The target was the bacteriocin immunity protein of Streptococcus cuniculipharyngis.

Target sequence: MCLTIDKEDKLMTEQENIRQVLADPKVQAKPKLSQLFSVALTRLDTEQASQVMPSLMYDISLYLTLNHYTAPKSVLDFAQTYQKTYHQARGIGSALRMLAQSLTSLK

Starting nanobody, numbered sequentially along the chain: EVQLVESGGGLVQAGGSLRLSCAASGSISSINNAGWYRQAPGKQRVVVASILIGGITLYSNSVKGRFTISRDNAKNTVYLQMNSLKPEDTAVYYCWLYDSSSNEYWGQGTQVTVSS

Co-folded model of the target and the binder:
């Protein structure tokens, strides 16, 4: 399932999905969390998604590990959207597997 | 401790402009994430604009292209430039901010009234 869909049902770009996460008030309430996405968005101005996204996914994985697999829903949905496509920043596989199990139990 | 003081509201005719200011007083060391919500009479408070650490700006669709958020870190102040105002923009505007420790601060609100 696409994490975000505009009114035209287009597949959103990485930049558009990052901006959607940054628009979440629960993310804005956590400057250190929002900074992960802001840095990635800025890097995407000049770098390829294949260079930027694995680093972002690693940073999200680390955040989840340090925060008991708790994060705003927009962050969790973002991670679920990209975990297969950009899964190989080192160490990310195990954390994403645990995230997937945690996401199936979230209410 | 820290207080946020909004100013710059008032009555303006449709098509006009206003500039809101939100100054942080007290012992705040830096603004990390900041923004504006508004609440029209009888309605829920809604997002208007945000400016995040690193300078990323975000706008609700209803104000995109008409409003500009900015900040001056030396003055610990956040601004909202509101152009091409419409009666639908009539509301109490609240500023908010989060510092680096995720402490939340809110202003008391400033009234903006746009007459047709």
């Amino acid at each position: 399932m696409c994490l975000t869909i505009d009114k035209e049902d287009k597949l959103m770009t990485e930049q558009e999905n990052i901006r959607q996460v940054l628009a979440d008030p629960k993310v804005q309430a956590k400057p250190k969390l929002s900074q992960l996405f802001s840095v990635a968005l800025t890097r995407l101005d000049t770098e390829q998604a294949s260079q930027v996204m694995p680093s972002l996914m690693y940073d999200i994985s680390l955040y989840l590990t340090l925060n008991h697999y708790t994060a705003p829903k927009s962050v969790l949905d973002f991670a679920q959207t990209y975990q297969k496509t950009y899964h190989q920043a080192r160490g990310i596989g195990s954390a994403l597997r645990m995230l997937a199990q945690s996401l199936t139990s979230l209410k | 401790e820290v207080q946020l003081v909004e100013s710059g509201g008032g009555l303006v005719q449709a098509g006009g402009s206003l500039r809101l200011s939100c100054a942080a007083s007290g012992s705040i060391s830096s603004i990390n994430n900041a923004g504006w919500y508004r609440q029209a009479p009888g309605k829920q408070r809604v997002v208007v604009a945000s400016i995040l650490i690193g300078g990323i700006t975000l706008y609700s669709n209803s104000v995109k292209g008409r409003f500009t958020i900015s900040r001056d870190n030396a003055k610990n102040t956040v601004y909202l430039q509101m152009n091409s105002l419409k009666p639908e923009d009539t509301a109490v505007y609240y500023c908010w901010l989060y510092d680096s420790s995720s402490n939340e601060y809110w202003g008391q609100g400033t009234q903006v009234t746009v007459s047709s």

All structures and changes in binding described here were computed, and none was measured.

When I56T and S102Y were applied together, binding was predicted to weaken greatly. I56 in CDR2 had only grazed the target's R19, L22, S38 and L41, and S102 in CDR3 its A29, K30 and P31. The variant had no reliable pose, which such light contacts did not explain.

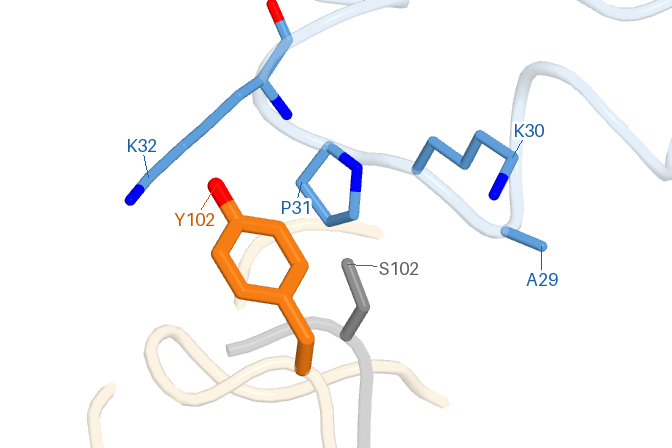
S102Y near target A29, K30, P31 and K32, overlaid on the earlier pose, with the old side chain gray, the new orange and target residues blue. Dashes in these pictures mark polar contacts in a single prediction; the description keeps to bonds found in a majority of the models.

When Y98H and S100T were introduced into CDR3, predicted binding declined. Y98 had rested against the target's Q28, A29 and P31, with S100 just reaching its K32. The nanobody now docked differently, H98 lying against target Y58 and T100 brushing target Q51. Loss of the broad tyrosine ring may have loosened the original site, although the two replacements were not separated.

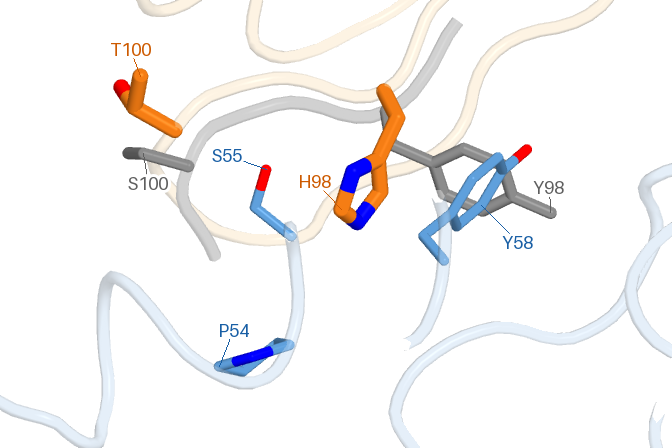
Y98H and S100T with target P54, S55 and Y58, the old binder overlaid on the new pose.

D99N was likely a setback for binding. Aspartate and asparagine at this CDR3 position both made only glancing contact with the target's P31. The lost negative charge may have mattered near the target's lysines, but the contacts offered no explanation.

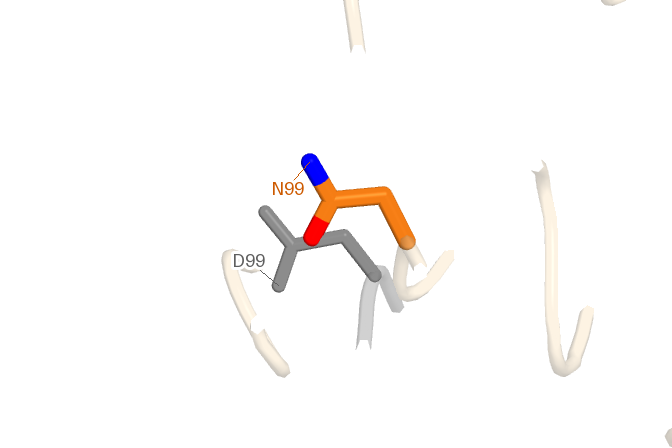
D99N, with no target residue close enough to be drawn.

For L52Y with S102G, the prediction was much worse binding. L52 in CDR2 had nestled against the target's L22 and Q28, while S102 was peripheral. No credible pose remained. Tyrosine may have fitted the leucine's place poorly, or glycine may have made CDR3 too flexible.

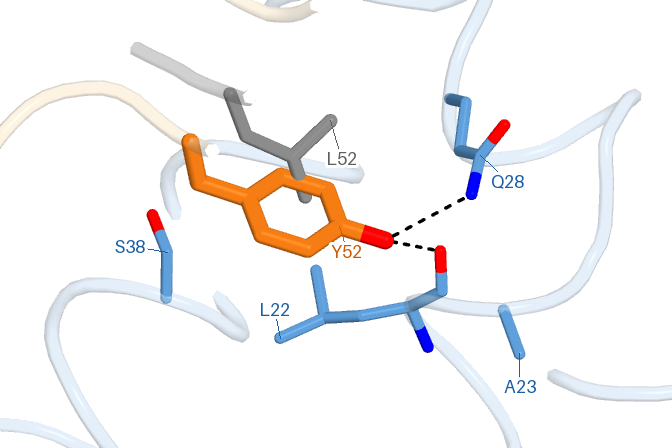
L52Y with target L22, A23, Q28 and S38.

With the template as the baseline, G55N raised predicted affinity. Neither residue at this CDR2 position held a steady contact with the target, but the nearby I53 gained packing against target P31 and a backbone hydrogen bond to target S38. The effect thus seemed indirect, perhaps a settling of the loop once flexible glycine was replaced. This variant became the template.

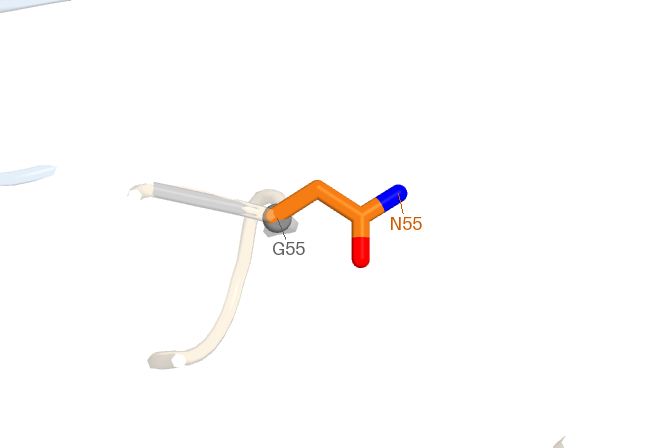
G55N, with no target residue close enough to be drawn.

The variant carrying N33A and S100G probably bound far worse. N33 in CDR1 had formed hydrogen bonds to the target's S34 and Q28 backbone while leaning on P31; S100 had merely skimmed target K32. No dependable pose was found. Alanine cannot make those side-chain bonds, which made it the likelier cause, though unproven in this pair.

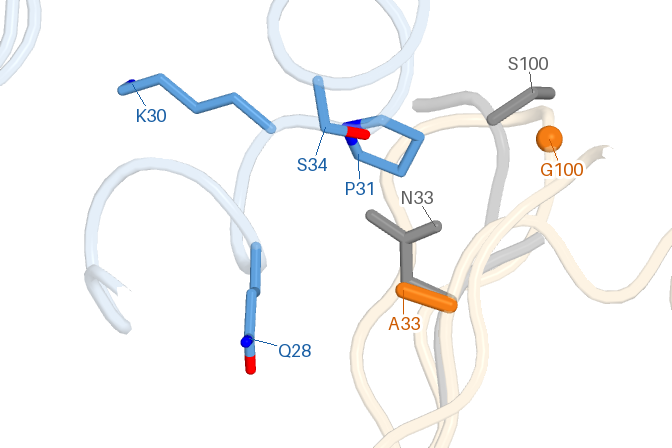
N33A and S100G with target Q28, K30, P31 and S34, overlaid on the earlier pose.

When S100Q and S102E were applied, binding was expected to strengthen. Q100, like the serine before it, hardly reached the target's K32. S102, which in this template hydrogen-bonded to the backbone of target A29, gave way to a glutamate that lay against target K30 and formed a salt bridge with it. The charge pair was a plausible source of the gain, though a share for Q100 could not be excluded. Both replacements joined N55 in the template.

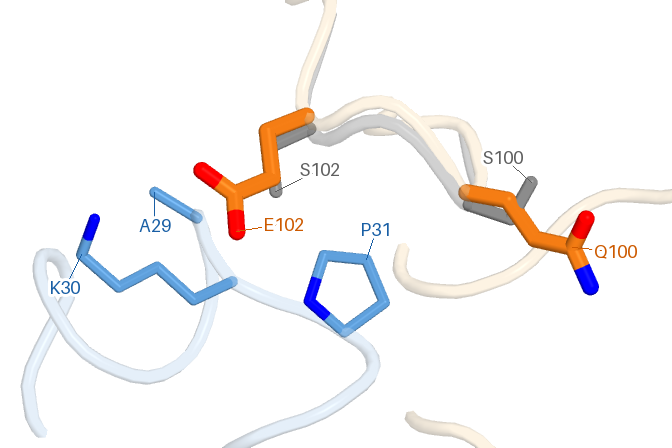
S102E and S100Q with target A29, K30 and P31.

When S50E and L58Y were introduced into CDR2, modelled binding declined sharply. S50 had hydrogen-bonded to the target's Q28, and L58 had covered its L22 and A23. The variant could not be placed with confidence. Both new side chains were larger and one was charged, so either might have disturbed a close fit.

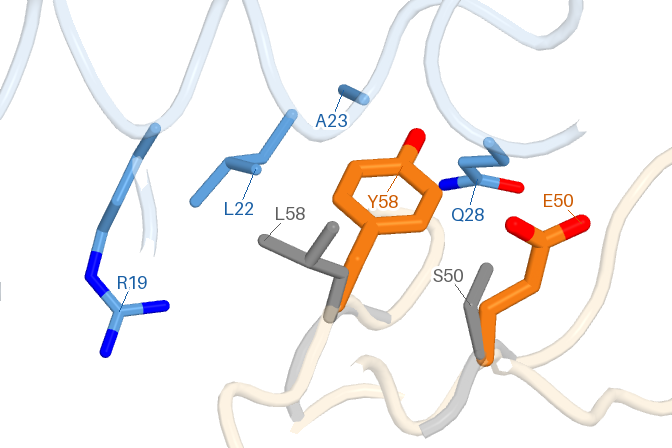
L58Y and S50E with target R19, L22, A23 and Q28, overlaid on the earlier pose.

N33S alone was likely a severe setback for binding. The asparagine had engaged the target's Q28 backbone, P31 and S34 at once, and with serine no trustworthy pose emerged. A short hydroxyl side chain presumably could not span the partners served by an amide, which both donates and accepts hydrogen bonds.

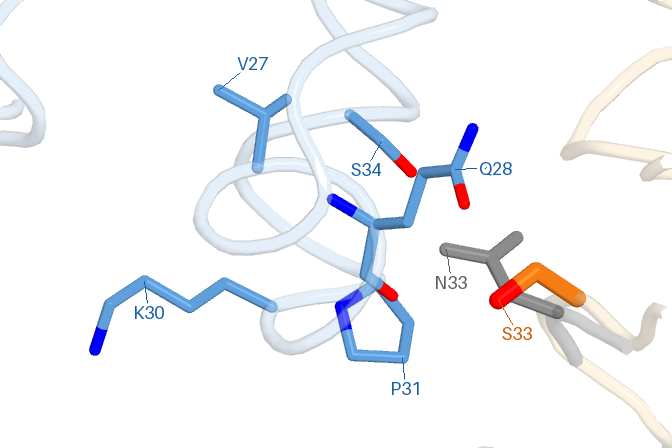
N33S with target V27, Q28, K30, P31 and S34, overlaid on the earlier pose.

For Y98Q with E102D, the forecast was far weaker binding. The variant gave up the ring that lay across the target's Q28, A29 and P31 and shortened the acid paired with its K30. It had no reliable pose. Aspartate kept the charge but may have lacked the reach, and its effect could not be told apart from that of losing the ring.

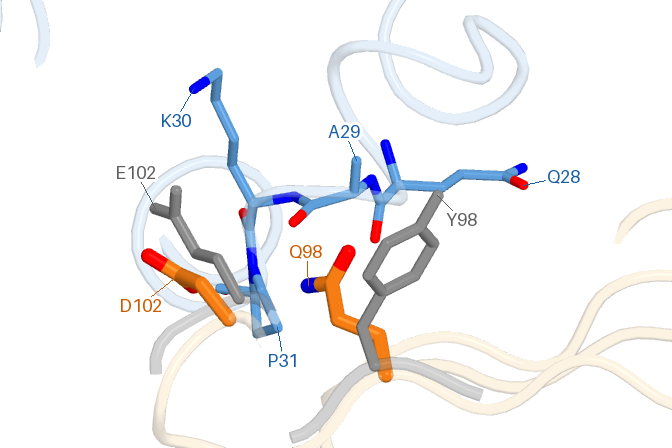
Y98Q and E102D with target Q28, A29, K30 and P31, overlaid on the earlier pose.

Relative to the template, N32H with E102G greatly lowered computed affinity. H32 in CDR1 still rested on the target's P31, as N32 had, but the neighbouring N33 lost its packing there. G102 only brushed P31, and the salt bridge and packing with target K30 were gone. Either disturbance could have contributed.

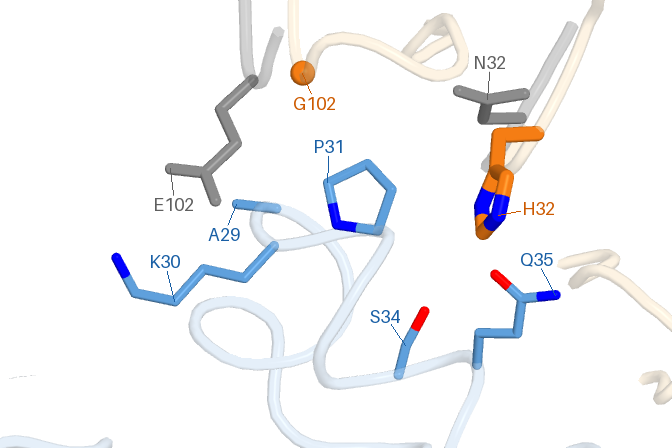
E102G and N32H with target A29, K30, P31, S34 and Q35.

The variant with N33W and L52Q probably bound much worse. A bulky indole replaced the amide bonded to the target's Q28 and S34, and a polar side chain replaced the leucine against its L22 and Q28. No convincing pose resulted, consistent with a poor match at either site or both.

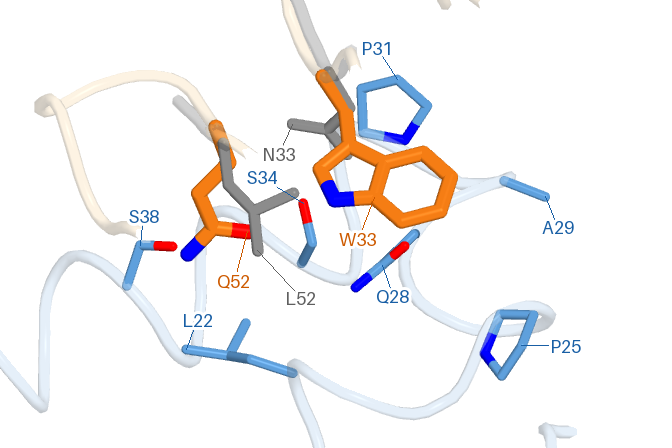
N33W and L52Q with target L22, P25, Q28, A29, P31, S34 and S38, overlaid on the earlier pose.

When L52Q and I53H were applied, binding was predicted to weaken severely. L52 had met the target's L22 and Q28, while I53 lay against its P31 and Q35 and made a backbone hydrogen bond to S38. The pose again became uncertain. This stretch of CDR2 appeared to suit aliphatic side chains, although neither position was changed alone.

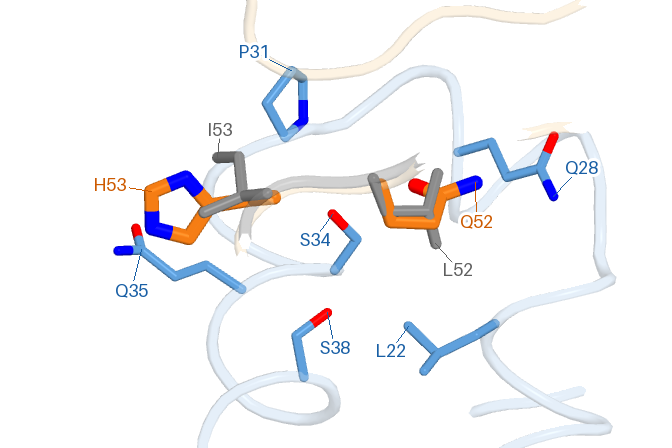
I53H and L52Q with target L22, Q28, P31, S34, Q35 and S38, overlaid on the earlier pose.

When L58Y and W96Y were introduced, expected binding fell steeply. Y58 in the nanobody kept the leucine's contact with target A23 but exchanged target L22 for Q28. In CDR3, W96 had pressed against that same Q28, whereas the smaller Y96 made no lasting contact. The nanobody's N32 also came off target P31, suggesting that the disturbance had spread across the interface.

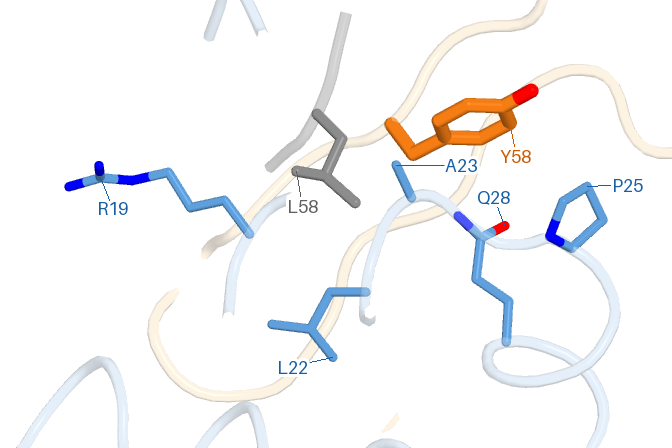
L58Y with target R19, L22, A23, P25 and Q28.

E102G on its own was likely a major setback for binding. Glycine lost the salt bridge and packing with the target's K30 and merely grazed P31, while the nanobody's Y98 lost contact with target Q28. This replacement therefore sufficed for a large predicted loss without N32H. The glutamate seemed to secure CDR3, though the added flexibility of glycine may also have counted.

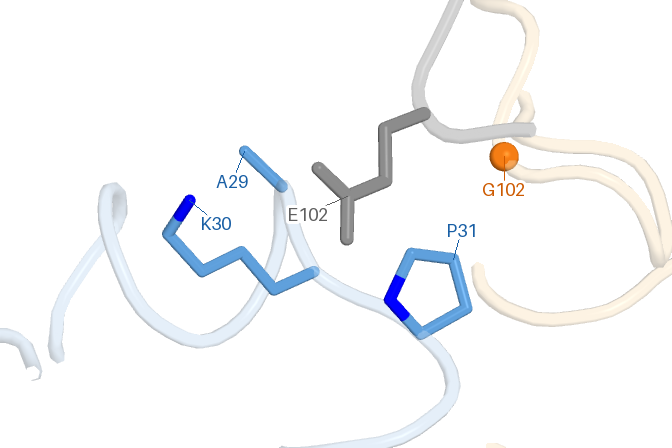
E102G with target A29, K30 and P31.

For L58W, the predicted verdict was worse binding. Tryptophan retained the target's A23 but, like tyrosine, lost L22. The backbone hydrogen bond from the nanobody's T57 to target R19 also disappeared, as did the packing of W96 against target Q28. An aromatic ring was apparently too bulky to sit where leucine had.

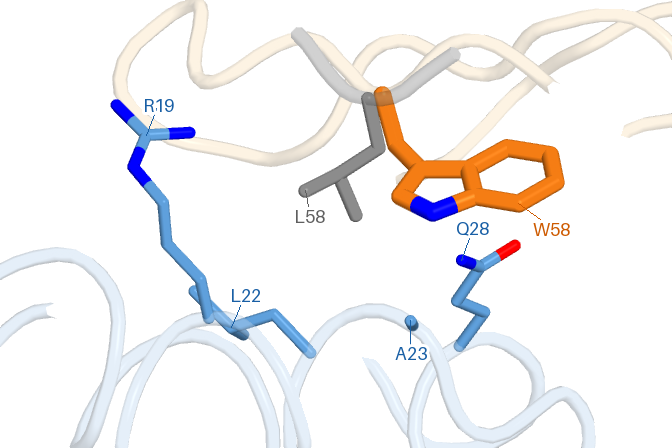
L58W with target R19, L22, A23 and Q28.

Against the template, T57V kept predicted affinity near baseline. This CDR2 residue hydrogen-bonded to the target's R19 through its backbone, and the similarly shaped valine preserved that bond. The hydroxyl thus appeared dispensable, but with no gain the template retained threonine.

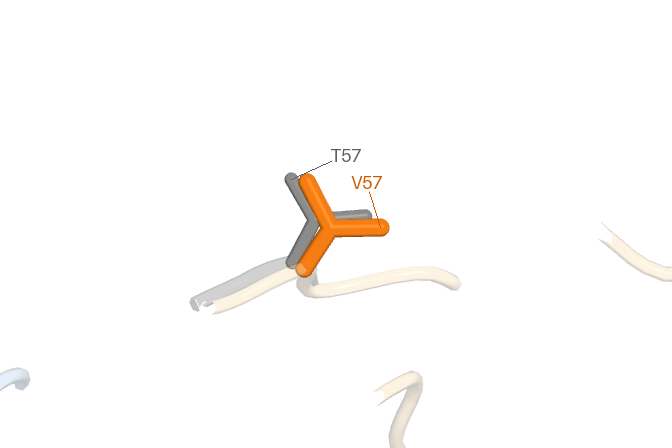
T57V, with no target residue close enough to be drawn.

The N33Q variant probably bound far worse. Glutamine offered the same amide that had bonded to the target's S34 and Q28 backbone beside P31, yet no reliable pose was obtained. One extra methylene presumably misplaced that group. Together with the serine result, this suggested that the position demanded both the chemistry and the length of asparagine.

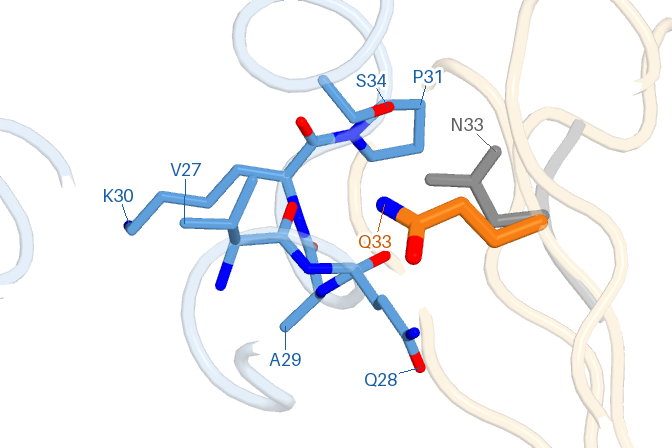
N33Q with target V27, Q28, A29, K30, P31 and S34, overlaid on the earlier pose.

The best design carried G55N, S100Q and S102E. It had a confidently modelled interface and was predicted to bind far better than the starting nanobody.

Final sequence: EVQLVESGGGLVQAGGSLRLSCAASGSISSINNAGWYRQAPGKQRVVVASILIGNITLYSNSVKGRFTISRDNAKNTVYLQMNSLKPEDTAVYYCWLYDQSENEYWGQGTQVTVSS

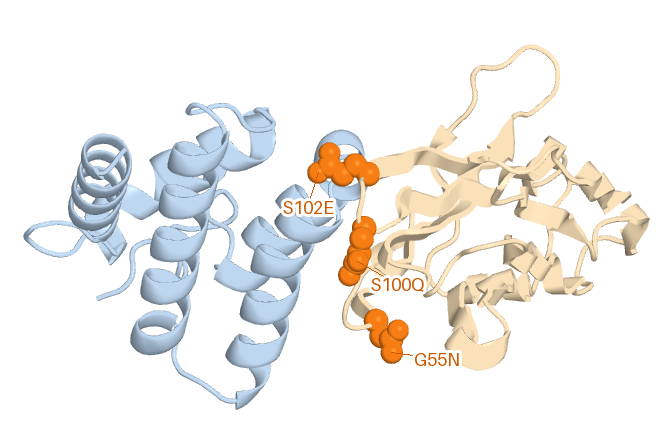
The final complex, with the target pale blue, the binder pale orange and side chains differing from the start as orange spheres.

The predictions favored a binder fitted closely around the target's Q28 and P31. The clearest preferences were for asparagine at binder position 33, bonded to target Q28 and S34; glutamate at 102, paired with target K30; and leucine at 58, covering target L22 and A23. Asparagine at 55 and aspartate at 99 were also preferred, despite little or no direct contact, while position 57 acted through its backbone and accepted valine.

Evidence from paired replacements less firmly favored keeping the binder's small S50 and aromatic W96 and Y98 around target Q28, N32 on target P31, and aliphatic L52, I53 and I56 along the helical surface from target L22 to L41, with I56 settled against S38 and L41 in the final model. The changes to avoid were a shorter or longer side chain at binder position 33, an aromatic ring at 58, loss of the charge at 99 and glycine at 102.